# Design review: a nanobody against a Streptomyces helix-turn-helix regulator

The target was a helix-turn-helix transcriptional regulator from Streptomyces.

Target sequence: MPPVRTSNNRTLRDIAGEAREVIERGVEDPDISPVLIARTLGISVRTLHRSFSTTGESVMALVRRRRLQKAHEDLVQSGDIAKVSEIAARWLFSDASHFIRNFKSIYGATPAAYLRSLKNTRDS

Starting nanobody, numbered sequentially rather than by an antibody scheme: EVQLVESGGGVVQPGGSLRLSCVASRITVSTVIMAWYRQTPGNQRDWLATIFTTGNTIYADSVKGRFTVSRDNAKNTVYLQMNSLRPEDTALYYCRDLRYNYWGQGTLVTVSS

All structures and binding outcomes here were predicted by computer, not measured.

## R99K/N101D

The CDR3 replacements R99K/N101D left the binder's predicted hold on the target far tighter than at the start, and both were carried forward. N101 had only rested against target R39, whereas D101 added a salt bridge to it. K99 kept the arginine's salt bridge to target D31 and gained a hydrogen bond from its backbone to R39, while binder F52 picked up target I32. The new charge pair was a plausible cause, but neither replacement was tried alone.

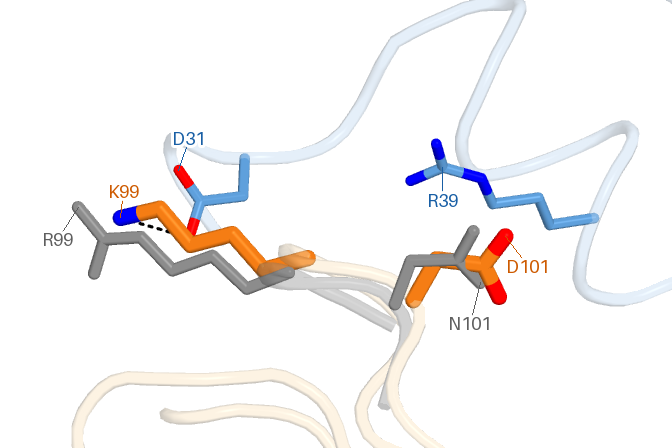
R99K/N101D beside target D31 and R39, with old side chains in gray, new ones in orange and target residues in blue. Here and below, any dashes link polar atoms that lie close in one sampled model; only those that persist from model to model count as bonds in the text.

## F52Y

For F52Y, in CDR2, predicted binding moved downward from the best design so far, so F52 stayed. The phenylalanine had lain against target R25, G26, D29 and I32. Tyrosine hydrogen-bonded to the backbone of target V22 but lost I32, suggesting that the polar bond did not repay the disturbed packing.

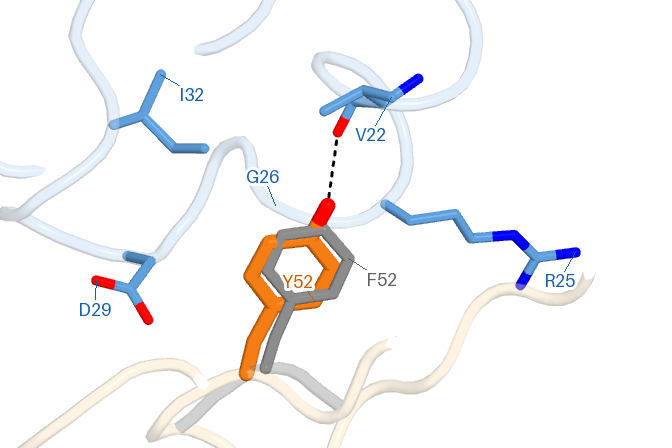
F52Y with target V22, R25, G26, D29 and I32.

## F52K/T57Y

F52K/T57Y, both in CDR2, greatly weakened predicted binding and was dropped. The variant could not be placed reliably on the target, so its contacts were unknown. Lysine put a positive charge where a ring had met target R25, and tyrosine added bulk where the binder's backbone had bonded to that arginine. Either could have been responsible.

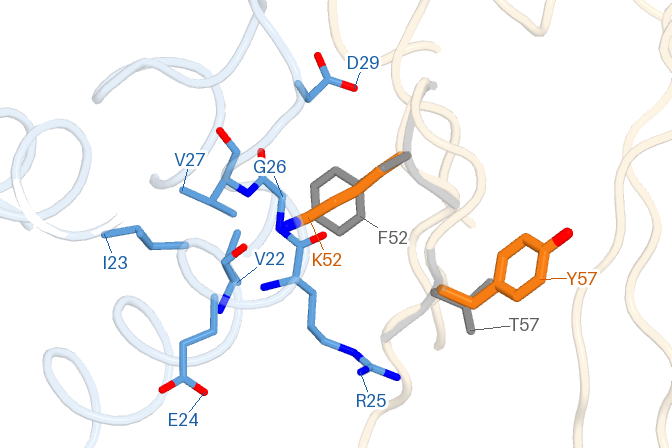
F52K/T57Y laid onto the earlier design's pose, with target V22 through V27 and D29.

## R96W/K99N

The CDR3 pair R96W/K99N left the modelled hold looser than in the best design so far and was not kept. Binder R96 had hydrogen-bonded to the backbone of target R39, despite their like charges. Tryptophan removed that repulsion and touched target P2 and R39, but lost the bond. N99 reduced the salt bridge with target D31 to a hydrogen bond, so either loss may have mattered.

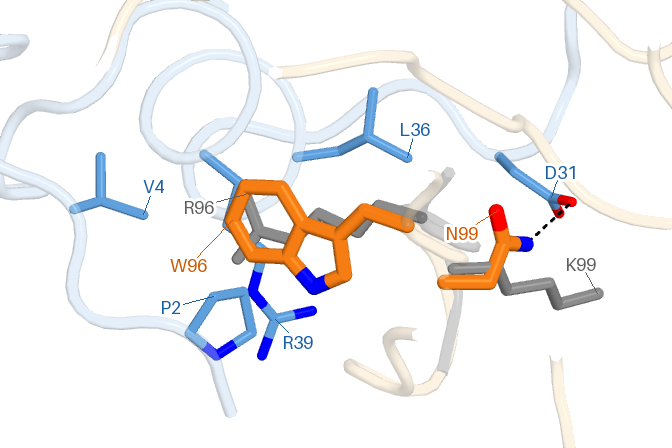
R96W/K99N with target P2, V4, D31, L36 and R39.

## I58V

With I58V, in CDR2, the direction of predicted binding was sharply upward, and this variant became the best design so far. Valine met the same target residues as isoleucine: E21, V22 and R25. The pose shifted, however. In the binder's framework, Y37 gained packing against target T40 and a hydrogen bond to its backbone, and W47 reached V22. Binder K99 lost its backbone bond to target R39. The shorter side chain may have let the framework settle closer.

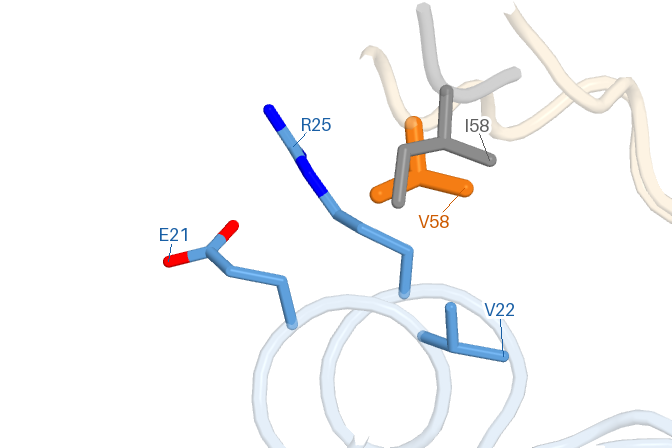
I58V with target E21, V22 and R25.

## T31K

T31K, in CDR1, left predicted binding essentially unchanged and was not adopted. The threonine had made no consistent contact, and lysine only grazed target D31. An opposite charge at the rim apparently offered little without a formed salt bridge.

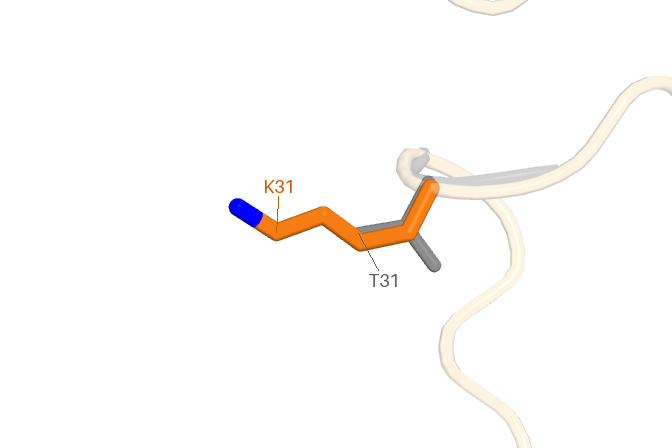
T31K, with no target residue near enough to be drawn.

## D101Y

D101Y left the computed hold far looser than in the best design so far, and aspartate was retained. No dependable binding arrangement emerged. Losing the salt bridge to target R39 probably contributed, as may the bulk of the ring, since the small, neutral asparagine of the starting design had fitted here.

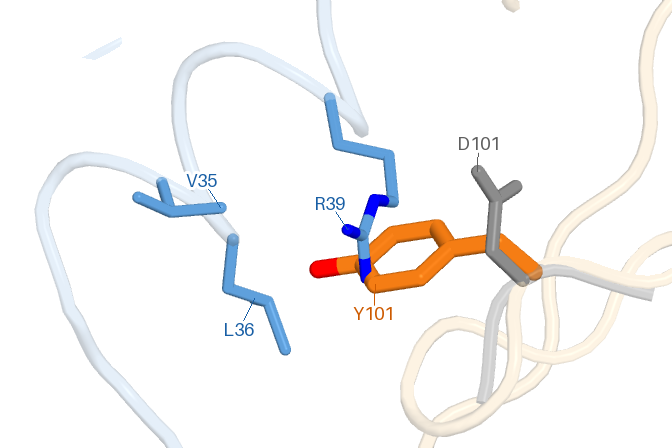
D101Y laid onto the earlier design's pose, with target V35, L36 and R39.

## F52T

For F52T, predicted binding went steeply downward, and the replacement was discarded. F52 had by then spanned target V22, R25, G26, D29 and I32, whereas the variant's placement was uncertain. A small polar side chain presumably could not cover the surface that the ring had occupied.

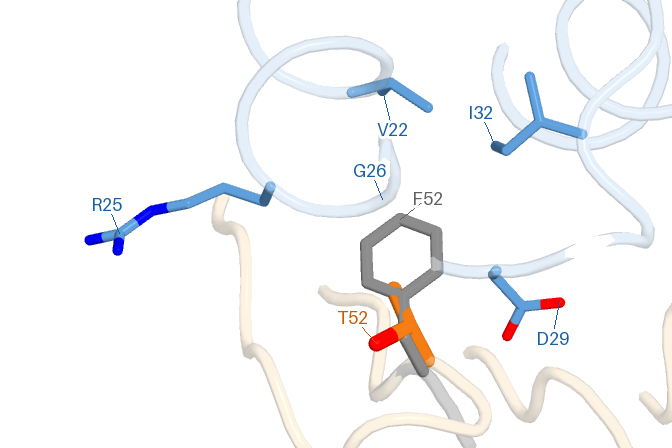
F52T laid onto the earlier design's pose, with target V22, R25, G26, D29 and I32.

## T54D/R96W

T54D/R96W, spanning CDR2 and CDR3, greatly weakened modelled binding and was set aside. T54 had rested against target E28, where aspartate brought like charges together. W96 again lost the bond to the backbone of target R39. Binder W103 gained target M1 and P2, but binder Y37 and F52 lost packing with target T40 and V22, respectively. Repulsion plausibly added to the cost, though the effects were not separated.

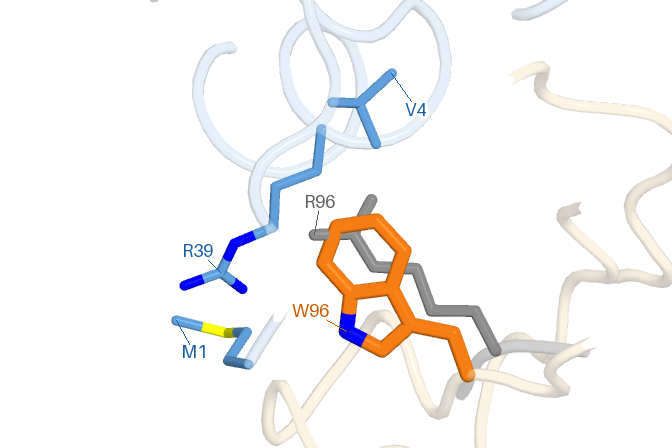
R96W with target M1, V4 and R39.

## D101E

D101E left the predicted grip looser than in the best design so far, so D101 stayed. Both acids packed against target R39 and formed a salt bridge with it, so the contacts did not explain the difference. The longer, more flexible glutamate may have held the pairing less favorably.

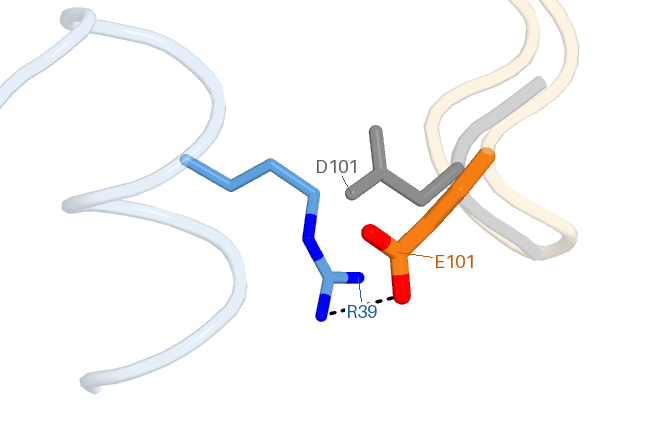
D101E with target R39.

## T57V/D101S

With T57V/D101S, computed binding moved far downward, and neither replacement was kept. V57 lost the backbone hydrogen bond to target R25, and S101 only brushed target R39, with no salt bridge. Binder T50 gained contact with target T40, apparently too little to offset weaker engagement of both arginines.

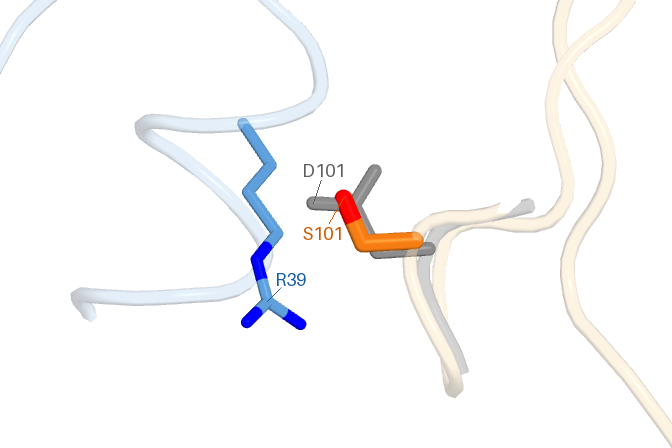
D101S with target R39.

## T57D/D101H

T57D/D101H weakened predicted binding by a wide margin and was rejected. D57 kept the backbone bond to target R25 and added a salt bridge, while H101 traded the salt bridge with target R39 for a hydrogen bond. Binder R96 also lost its bond to the R39 backbone, and binder K99 its packing against target D31. A new charge pair in CDR2 seemingly could not compensate for disruption in CDR3, although T57D was never tested alone.

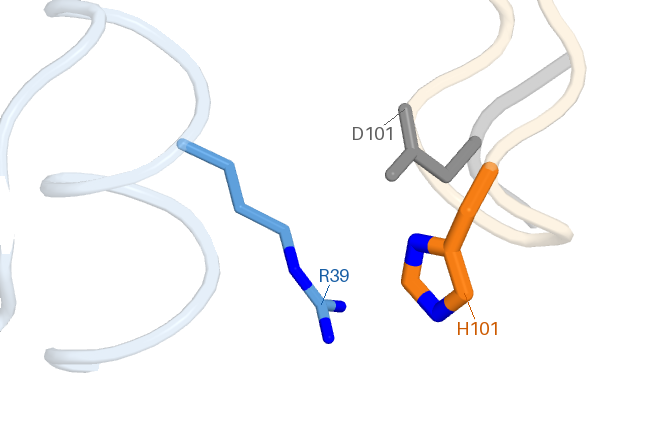
D101H with target R39.

## I33Y/V58H

I33Y/V58H left the expected hold much looser than in the best design so far and was not carried forward. In CDR1, I33 had contacted target D29 and L36, while binder V58 had sat against target E21, V22 and R25. The variant yielded no trustworthy pose. Larger, more polar rings may have crowded either site.

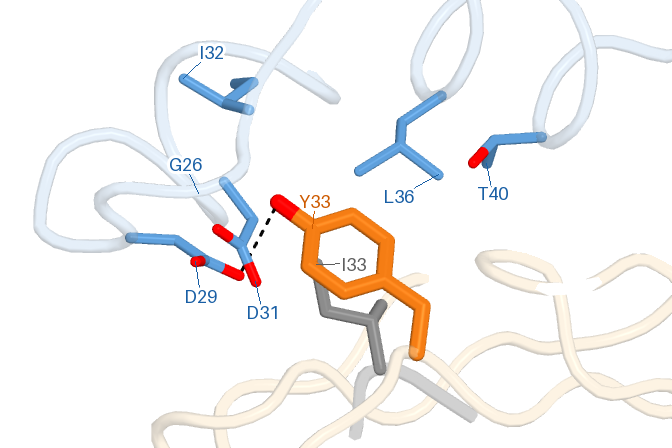
I33Y with target G26, D29, D31, I32, L36 and T40.

## T53W/N56D

For the CDR2 pair T53W/N56D, the predicted direction was strongly downward, and the variant was dropped. T53 had hydrogen-bonded to target D29 through both backbone and side chain, and N56 to the backbone of target R25. With no reliable complex to inspect, the cause stayed open: tryptophan removed a bonding hydroxyl and added bulk, while aspartate brought negative charge into a loop facing target E28 and D29.

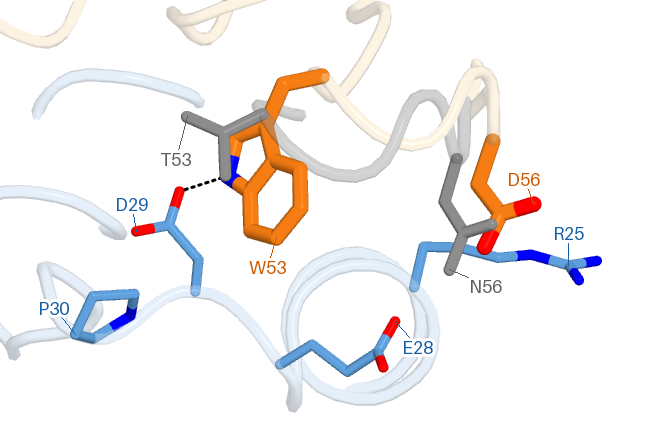
T53W/N56D with target R25, E28, D29 and P30.

## L98F

L98F, in CDR3, greatly weakened computed binding, so leucine remained. L98 had nestled against target L36, R39 and T40, with its backbone bonded to R39. The variant could not be positioned with confidence. Since both side chains are hydrophobic, the ring's size or shape was the likelier problem.

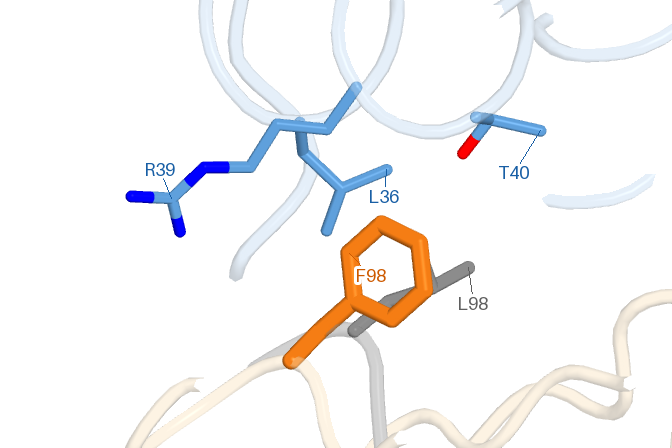
L98F with target L36, R39 and T40.

## T57S/V58P

T57S/V58P left the modelled hold far looser than in the best design so far and was not retained. P58 kept valine's neighbors, target E21, V22 and R25, but S57 lost the backbone bond to R25. Binder Y37 lost its bond to the backbone of target R39, binder T53 its backbone bond to target D29, and binder K99 its packing on target D31. Proline's constrained backbone could have caused such scattered losses, but serine may have shared in them.

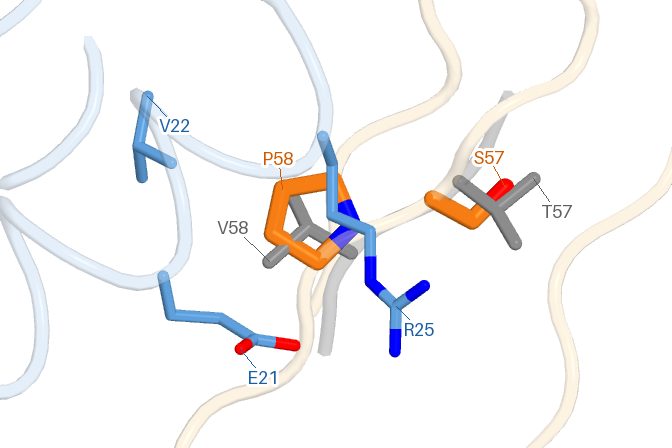
T57S/V58P with target E21, V22 and R25.

## The final design: I58V/R99K/N101D

The best design overall carried I58V/R99K/N101D. It was predicted to bind far better than the start, with a confidently modelled interface.

Final sequence: EVQLVESGGGVVQPGGSLRLSCVASRITVSTVIMAWYRQTPGNQRDWLATIFTTGNTVYADSVKGRFTVSRDNAKNTVYLQMNSLRPEDTALYYCRDLKYDYWGQGTLVTVSS

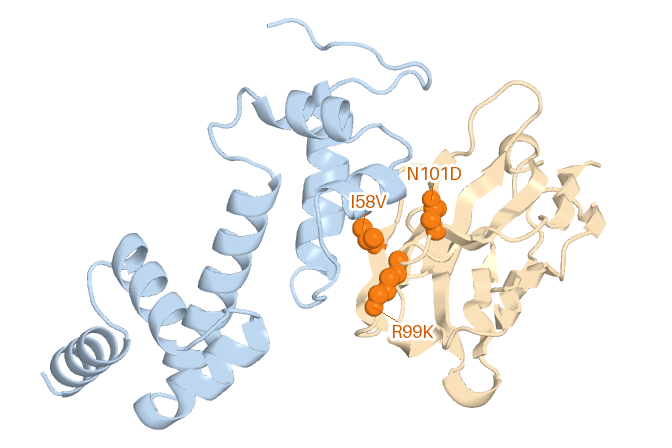
The final complex, with the target in pale blue, the binder in pale orange and the I58V/R99K/N101D side chains as orange spheres.

## What this target wants from a binder

The predictions favored a binder that surrounded target R39, with a short acid at binder position 101, leucine at 98, and Y37 and R96 bonding to the arginine's backbone. Nearby, binder K99 paired with target D31.

Along the target stretch from E21 to I32, they favored phenylalanine at binder position 52 and a compact valine at 58. Binder T53, N56 and T57 supplied hydrogen bonds to target D29 and R25, although these positions were changed only alongside others. Binder I33 and framework W47 added hydrophobic packing, but no framework replacement was tested.

The predictions argued most directly against tyrosine or threonine at binder position 52, phenylalanine at 98, and glutamate or tyrosine at 101. Paired replacements also cast doubt on tryptophan at 96, an acid at 54 facing target E28, bulky rings at 33 and 53, and histidine or proline at 58. Overall, they favored closely fitted side chains and well-placed charge pairs over added bulk.